# Shaping a minibinder against shikimate kinase

How can one small protein complement a surface that is both greasy and highly charged? This site on a shikimate kinase from Planctomycetaceae sets phenylalanine, isoleucine and alanine side chains among arginines and carboxylates. A binder must cover the nonpolar groups without depriving the charged ones of water or a partner. All effects on binding described here, like the structures behind them, were computed by a structure prediction model and were not measured.

Target sequence: MRVILIGYRGSGKSVVGRALAPRLGLDFVDADVEIESRAGQTIAGIFAEEGEAGFRVRERTVMVQLCGRDNLVIAAGGGAVLDADTRADWARSDSPVVWLTASAEELQSRIATDATTDARRPALTDGSVLEEISAVLAEREAVYRNCATLMIETGQLTINDVVERIVSALADGRSHEKDPATGDGRKEN

Starting binder sequence: MKSKKEELYEKQYEIFKELVEDFAKEKGLEIKEGEIPTKKEFFKLLDKNPNLFKKMVIFLLNQ

Co-folded model of the target and the binder:
């Protein structure tokens, strides 16, 4: 079994994935950590030297290798879904793709708070940075929705609450219930 | 006395280090010495690409 966690940074993918994996009897891998380990440098360093395009090539390479492994929970970086071949690999293997959602308002508030009130967080150096972050969020939301097999809203939930919802949903054997005929009030799990 | 450019670069370097440290902390990792570019190395990258810092902030906050 291979479970993929997707969502924006700060949606809790690594924390949730680390807690989820033992509940399912699986190993845990954070793809960004794997990218850094293989490169021998930080993601920020990779970006600084090779740009986003170079990082995405490294990310795709790691995703191919992780999708060749079994018994794994993978926390995917926020932009990993942008690669159509990566999404196709997940779909072809019937891997559950769990989207950990948070409202755009919550994500924007977290980023703004980090930038203006905590010097240890990224500071806005240009008034347009928040606008560009919002544009990226909006573009990616459609991609997350289209590739997700399961959607878990994380707002106001503890990590354990999120994990329990994922475990329960995977035990049901259902995601994205859309057929009214199957909604006749009866569940098989 | 530092120029305006040098003051900006030093501020950007401190934010860069905070970004890297926060990213590692979220993943439960320690950053080893040498995994973060030095100030001198980072300034050379900024000279080659003046928009690097803005693009990097947007990238990391969405990754």
């Amino acid at each position: 079994m291979r479970v993929i966690l997707i969502g924006y940074r700060g949606s809790g993918k690594s924390v949730v994935g680390r807690a989820l994996a033992p509940r399912l009897g699986l190993d845990f891998v954070d793809a960004d950590v794997e990218i850094e380990s293989r490169a021998g440098q930080t993601i920020a360093g990779i970006f600084a030297e090779e740009g986003e395009a170079g990082f995405r090539v490294r990310e795709r390479t790691v995703m191919v290798q992780l999708c060749g492994r079994d018994n794994l929970v993978i926390a995917a970086g926020g932009g990993a879904v942008l690669d159509a071949d990566t999404r196709a690999d997940w779909a072809r293997s019937d891997s559950p793709v769990v989207w950990l959602t948070a409202s755009a308002e919550e994500l924007q508030s977290r980023i703004a708070t980090d930038a203006t009130t905590d010097a240890r967080r990224p500071a806005l150096t240009d008034g347009s940075v928040l606008e560009e972050i919002s544009a990226v969020l909006a573009e990616r939301e459609a991609v997350y929705r289209n590739c997700a097999t399961l959607m878990i809203e994380t707002g106001q939930l503890t990590i354990n609450d999120v994990v329990e919802r994922i475990v329960s949903a995977l035990a049901d054997g259902r995601s994205h219930e859309k057929d009214p005929a199957t909604g006749d009030g009866r569940k098989e799990n | 006395m530092k120029s305006k450019k040098e003051e900006l670069y030093e501020k950007q370097y401190e934010i860069f280090k905070e970004l890297v440290e926060d990213f590692a902390k979220e993943k439960g990792l320690e950053i080893k010495e040498g995994e973060i570019p030095t100030k001198k190395e980072f300034f050379k990258l900024l000279d080659k690409n003046p928009n690097l810092f803005k693009k990097m902030v947007i990238f990391l906050l969405n990754q």

The 63-residue binder had three helices. From helix 3, its Leu52, Lys55, Met56 and Phe59 gathered around target Phe47. On helix 1, Asp22, Glu26 and Lys27 paired with opposite charges on the target, while the terminal Gln63 hydrogen-bonded to target Asp32, Arg56 and Glu59. Each candidate was built from, and compared with, the working design, meaning the best design so far.

## Leu19→Arg and Asp22→Glu

The helix 1 replacements Leu19→Arg and Asp22→Glu left predicted binding about the same. Leu19 had lacked a lasting partner, whereas Arg19 formed a salt bridge with target Asp114. Position 22 gave up its bridge to target Arg121 and only grazed Arg9. One ion pair may have compensated for the other. Neither replacement was kept.

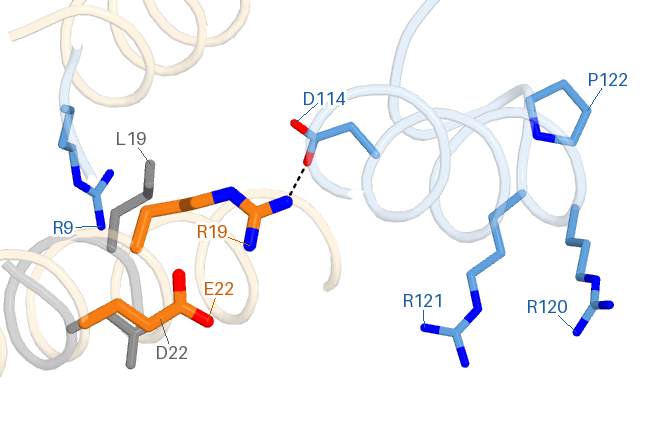
Leu19→Arg and Asp22→Glu, with old side chains in gray, new ones in orange, and target residues including Arg9, Asp114 and Arg121 in blue. In every panel, a dashed line is a polar contact in that particular model; a bond that most other predictions lack is treated as absent in the text.

## Asp22→Leu and Phe59→Asp

Combining Asp22→Leu with Phe59→Asp brought a large predicted loss, and the pair was discarded. The candidate could not be placed reliably on the target, so only the old contacts offered clues. Leucine could not reproduce the salt bridge to target Arg121, and aspartate put a charge where a ring had rested against target Ile43, Phe47, Glu52 and Phe55. Burying a carboxylate there would probably be costly.

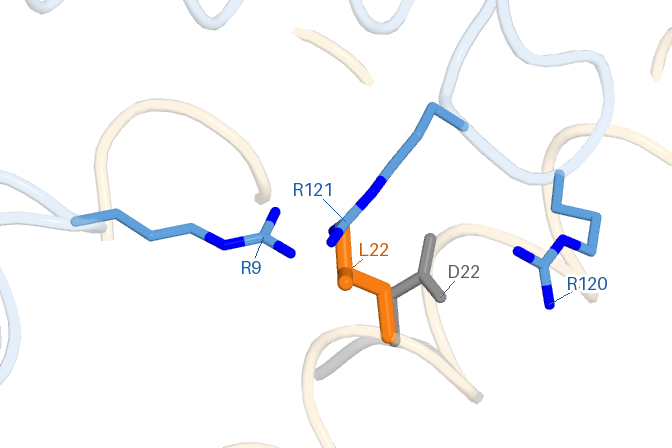
Asp22→Leu, overlaid on the earlier design's pose, with target Arg9, Arg120 and Arg121.

## Val57→Ile

Val57→Ile, in helix 3, made no appreciable difference to predicted binding. Valine had just brushed target Val129, while the longer isoleucine leaned on target Leu124. Binder Glu18 and Glu35 also picked up contacts, yet these additions yielded no evident advantage. Valine stayed.

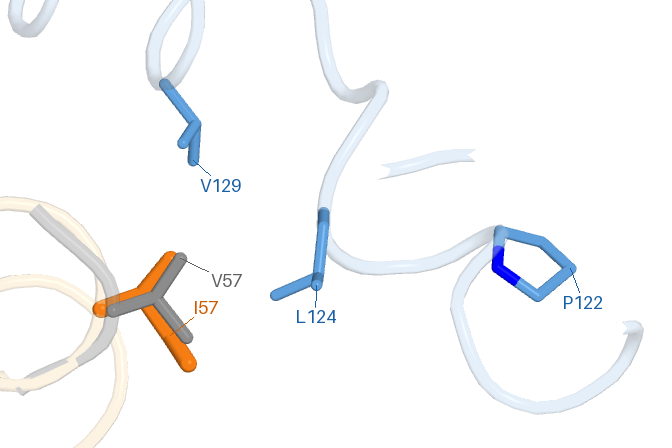
Val57→Ile beside target Pro122, Leu124 and Val129.

## Leu19→Val and Phe59→Tyr

Leu19→Val with Phe59→Tyr was predicted to destabilize the complex severely, and no dependable binding geometry emerged. Since Leu19 had made no persistent contact, suspicion fell on position 59. Tyrosine adds a hydroxyl that needs room and a hydrogen-bond partner, which the surface around target Ile43, Phe47 and Phe55 may not have offered. Valine's poor helix propensity could also have contributed. Both were dropped.

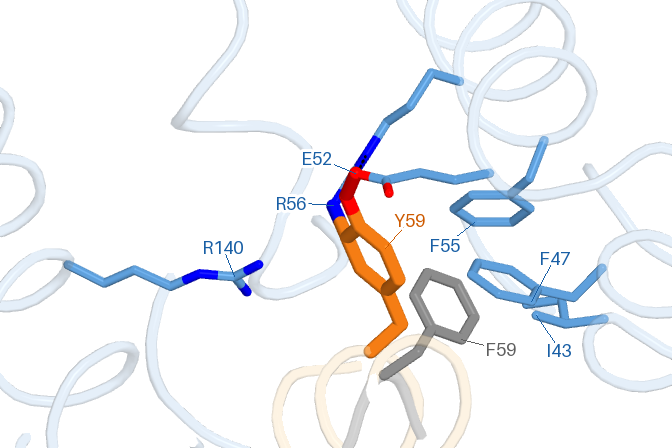
Phe59→Tyr among target residues including Ile43, Phe47, Glu52 and Phe55.

## Lys11→Glu and Val20→Thr

Predicted binding was stronger with Lys11→Glu and Val20→Thr, both in helix 1. Position 11, previously without a steady partner, now touched target Pro122. Thr20 preserved valine's contact with target Thr42 and added Ala44. Elsewhere, binder Glu35 gained backbone hydrogen bonding with target Thr42, and binder Phe53 met target Ala123.

Threonine resembles valine in shape but carries a hydroxyl, which may suit this partly polar spot, and glutamate may be more welcome than lysine near the target's Arg120 and Arg121. The contributions could not be separated, and both replacements entered the working design.

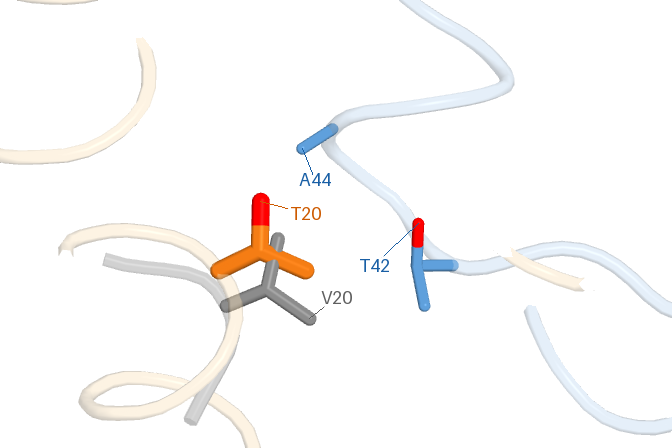
Val20→Thr with target Thr42 and Ala44.

## Glu35→Gln and Lys55→Glu

Glu35→Gln in a loop and Lys55→Glu in helix 3 together produced a predicted gain. Gln35 maintained the backbone hydrogen bonding with target Thr42 but no longer lay against Gln41. Glu55 rested on target Phe47 as lysine had, presumably through its methylene groups. These contacts did not explain the gain, although the altered charges may have mattered. Both replacements were carried forward.

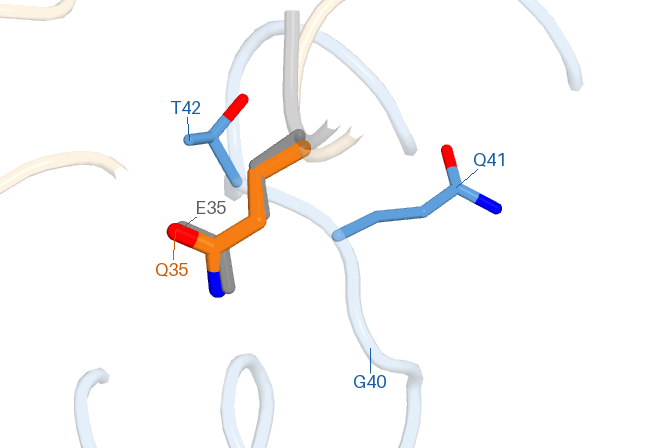
Glu35→Gln alongside target Gly40, Gln41 and Thr42.

## Glu14→Trp and Glu55→Ile

With Glu14→Trp and Glu55→Ile, predicted binding became much weaker. Position 14, in helix 1, engaged the target neither before nor after. Ile55 still touched target Phe47, and contacts were even added elsewhere, so the interface gave no clear explanation. Exchanging two glutamates for hydrophobic residues may have left nonpolar surface exposed. The candidate was set aside.

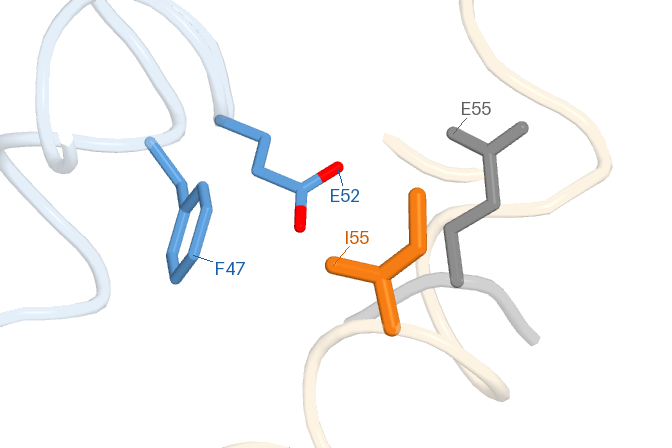
Glu55→Ile near target Phe47 and Glu52.

## Ile31→Ser and Val57→Trp

The pair Ile31→Ser and Val57→Trp was predicted to destabilize the complex. Serine surrendered the contact that loop residue Ile31 had made with target Thr42, and binder Thr20 lost touch with target Ala44. Tryptophan spanned target Leu124 and Val129, where the working design's valine met only Leu124. Thinner packing around Thr42 or the bulk of the indole could have been responsible, and neither replacement was retained.

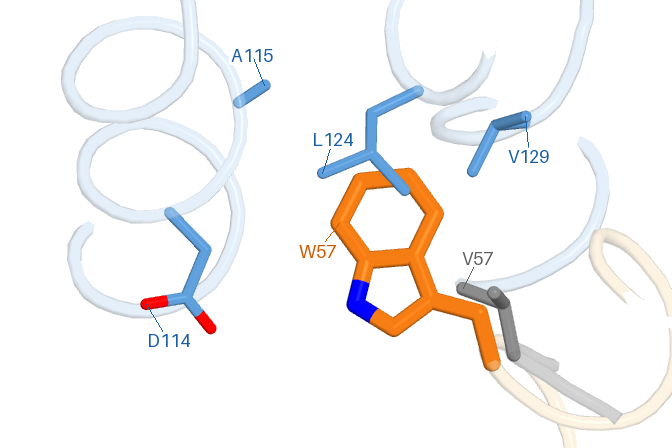
Val57→Trp with target Asp114, Ala115, Leu124 and Val129.

## Gln35→Glu and Met56→Ala

A predicted loss followed Gln35→Glu and Met56→Ala. The restored glutamate regained target Gln41 and kept the backbone bonding to Thr42. Ala56 still reached target Phe47, but a lone methyl probably covered less of the ring than methionine had. Because the candidate also undid half of an earlier favorable pair, the loss could not be assigned to alanine alone. The working design stood.

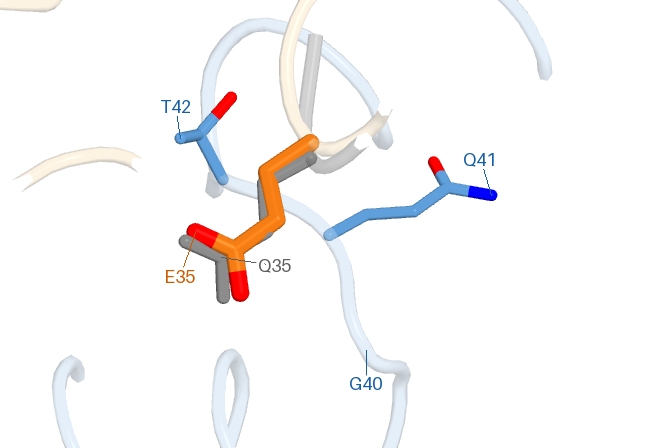
Gln35→Glu next to target Gly40, Gln41 and Thr42.

## Ile15→Ala and Phe16→Trp

The neighboring helix 1 replacements Ile15→Ala and Phe16→Trp weakened predicted binding sharply. Ile15 had lain against target Arg121 and Leu124, whereas alanine merely skimmed Arg120 and Arg121. Trp16 preserved the contact with target Ala44, but binder Gln35 lost its hydrogen bonds to target Thr42, and binder Pro37 left target Gly45. Redistributing bulk on the helix may have dislodged the binder's loop. Both replacements were rejected.

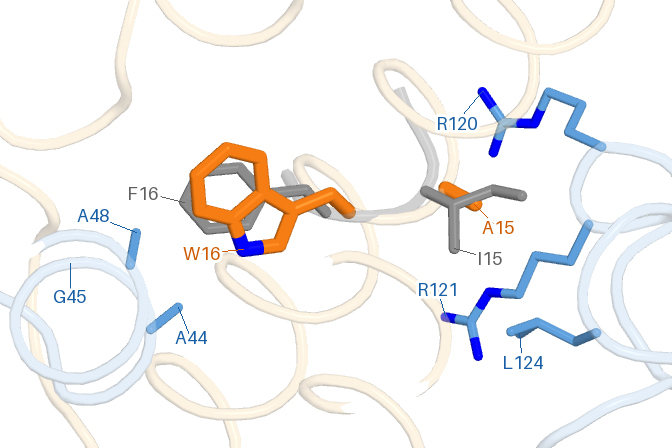
Ile15→Ala and Phe16→Trp with target residues including Ala44, Gly45, Arg121 and Leu124.

## Leu29→Tyr

The loop replacement Leu29→Tyr was predicted to be roughly neutral. Tyrosine retained leucine's contact with target Val33 and added a hydrogen bond to target Glu36. That bond may have gained little over bonding to water, or been offset as binder Glu18 approached the similarly charged target Asp118. Leucine remained.

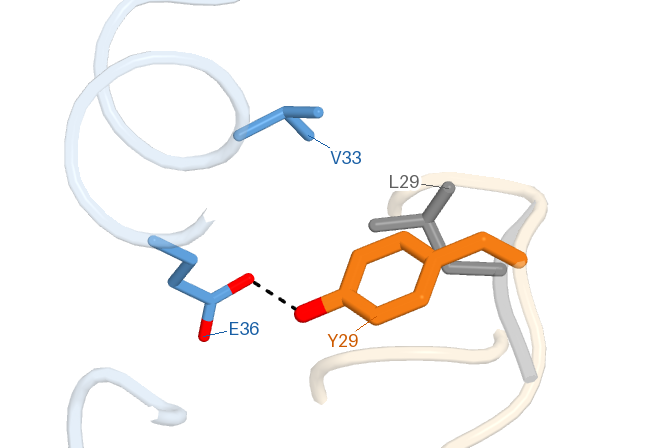
Leu29→Tyr beside target Val33 and Glu36.

## Glu18→Tyr and Asn62→His

Glu18→Tyr together with Asn62→His caused a large predicted loss and left the binder's placement uncertain. In helix 1, Glu18 had formed salt bridges with target Arg120 and Arg121, which neutral tyrosine could not replace. In helix 3, Asn62 had touched target Val136 and made a backbone hydrogen bond with Arg140, an arrangement the larger histidine might have disturbed. Either could explain the result, and neither was adopted.

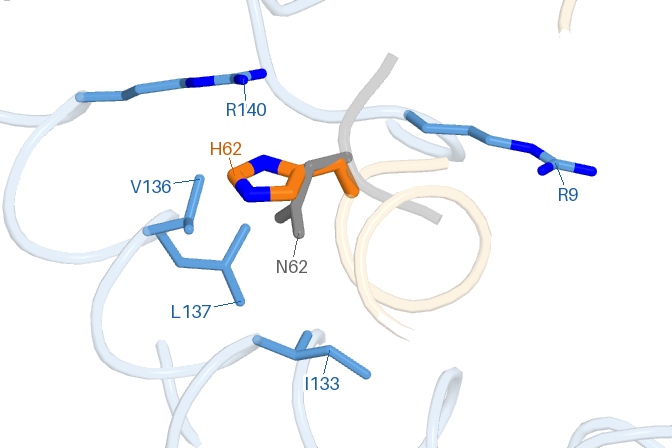
Asn62→His, superimposed on the earlier design's pose, with target residues including Val136 and Arg140.

## Met56→Ile

On its own, Met56→Ile was predicted to stabilize the complex. Methionine had contacted target Phe47, and isoleucine covered both Phe47 and Ala48, although binder Phe59 lost its contact with target Glu52. A branched, less flexible side chain probably fitted this nonpolar patch more snugly, a reading consistent with the predicted loss in the candidate carrying the much smaller Ala56. Ile56 joined the working design.

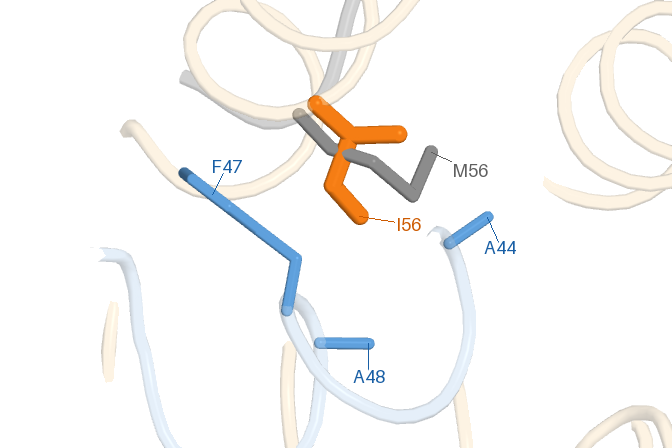
Met56→Ile with target Ala44, Phe47 and Ala48.

## Lys27→Gln and Phe59→Leu

Predicted binding was far weaker after Lys27→Gln and Phe59→Leu, and the modelled complex was unreliable. Lys27 had lain along target Val33 and formed a salt bridge with Asp30, requiring a charge that glutamine lacks. Leucine remained hydrophobic but offered no aromatic face to target Ile43, Phe47 and Phe55. Greasiness alone may be insufficient at position 59, though the lost charge confounded that inference. The pair was discarded.

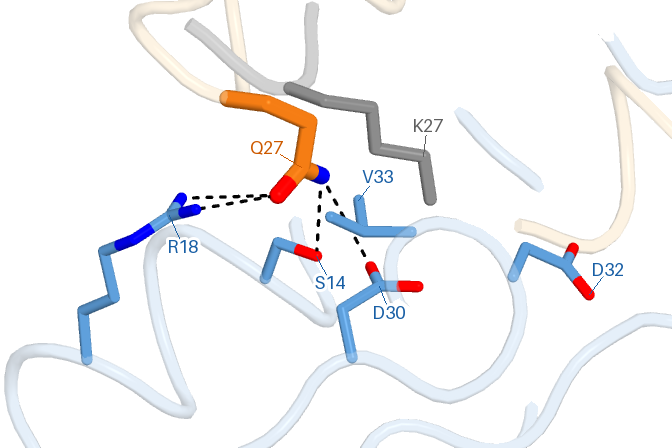
Lys27→Gln near target residues including Asp30, Asp32 and Val33.

## Leu52→Arg and Glu55→Leu

In helix 3, Leu52→Arg and Glu55→Leu were predicted to destabilize the complex greatly, with no trustworthy docking arrangement. Leu52 had covered target Phe47 and Ala48, a surface probably ill suited to arginine's charge. Glu55 had also touched Phe47. Both isoleucine and leucine at position 55 had now accompanied large predicted losses, hinting at a preference for polarity, though neither was tested alone. The working design was unchanged.

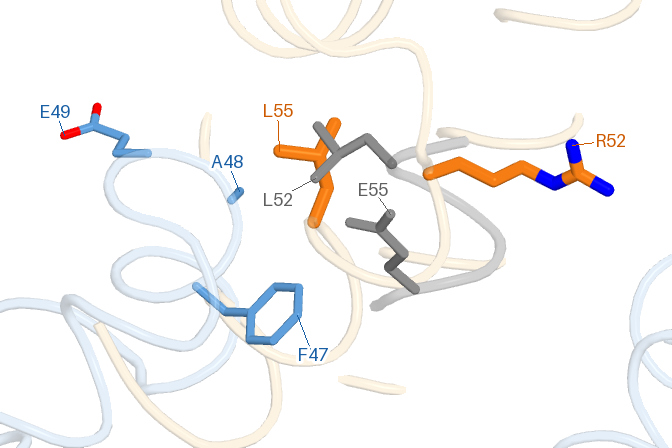
Leu52→Arg and Glu55→Leu, overlaid on the earlier design's pose, with target Phe47, Ala48 and Glu49.

## Glu30→Lys

Glu30→Lys left predicted binding essentially level. Neither side chain at this loop position made lasting contact with the target, so the reversed charge presumably faced solvent. Glutamate was retained.

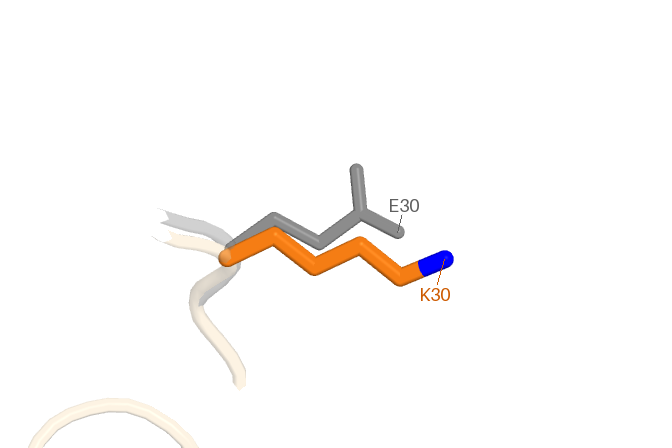
Glu30→Lys, with no target residue close enough to be drawn.

## Thr38→Ser

Thr38→Ser brought neither a clear predicted gain nor a loss. This loop residue had no steady target partner in either form, which probably made its methyl group dispensable. The replacement was not carried forward.

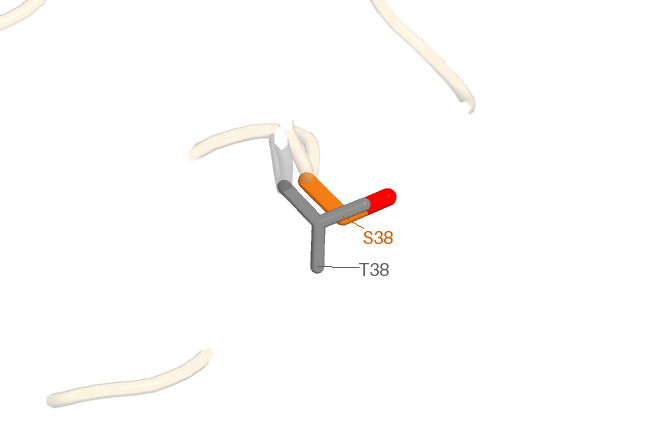
Thr38→Ser, with no target residue near enough to appear.

## The resulting design

Final binder sequence: MKSKKEELYEEQYEIFKELTEDFAKEKGLEIKEGQIPTKKEFFKLLDKNPNLFKEIVIFLLNQ

The best design carried Lys11→Glu, Val20→Thr, Glu35→Gln, Lys55→Glu and Met56→Ile. Its predicted binding was far stronger than that of the starting binder, and its interface was modelled with confidence.

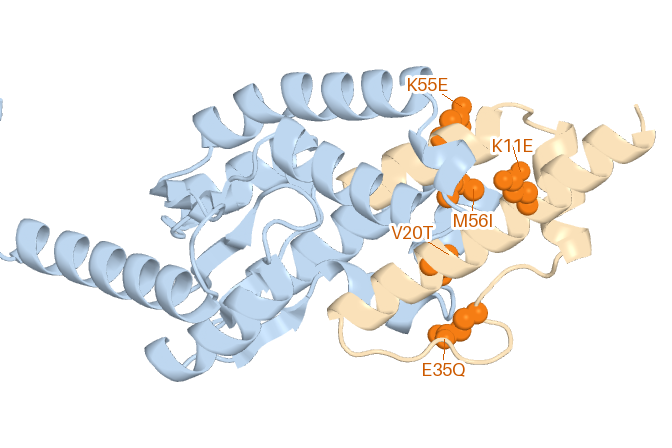
The final complex, with the target in pale blue, the binder in pale orange, and side chains that differ from the start as orange spheres.

## What this target wants from a binder

The predictions favor a close nonpolar fit over target Ile43, Ala44, Phe47, Ala48 and Phe55, supplied by binder Phe16, Phe23, Leu52, Ile56, Phe59 and Leu60. The clearest evidence supports a branched hydrophobic residue at binder position 56. Phenylalanine at 59, leucine at 52 and a long polar residue such as glutamate at 55 also appear preferred, although those conclusions rest on paired replacements.

Around this core, the predictions favor complementary charges: acidic binder residues at 18 and 26 for target Arg121 and Arg9, and lysines at 27 and 54 for target Asp30 and Glu132. They also favor enclosing target Thr42 with binder Thr20, Ile31 and the backbone of Gln35. Binder Gln63 supplied hydrogen bonds to target Asp32, Arg56 and Glu59, but like positions 26 and 54 it was never varied.

The changes to avoid, by the same predictions, are those that put polar groups into the hydrophobic patch, shrink the side chains covering it, remove salt bridges without compensation or loosen the loop at target Thr42. Extra peripheral contacts, and replacements at loop positions that did not touch the target, offered little predicted benefit on their own.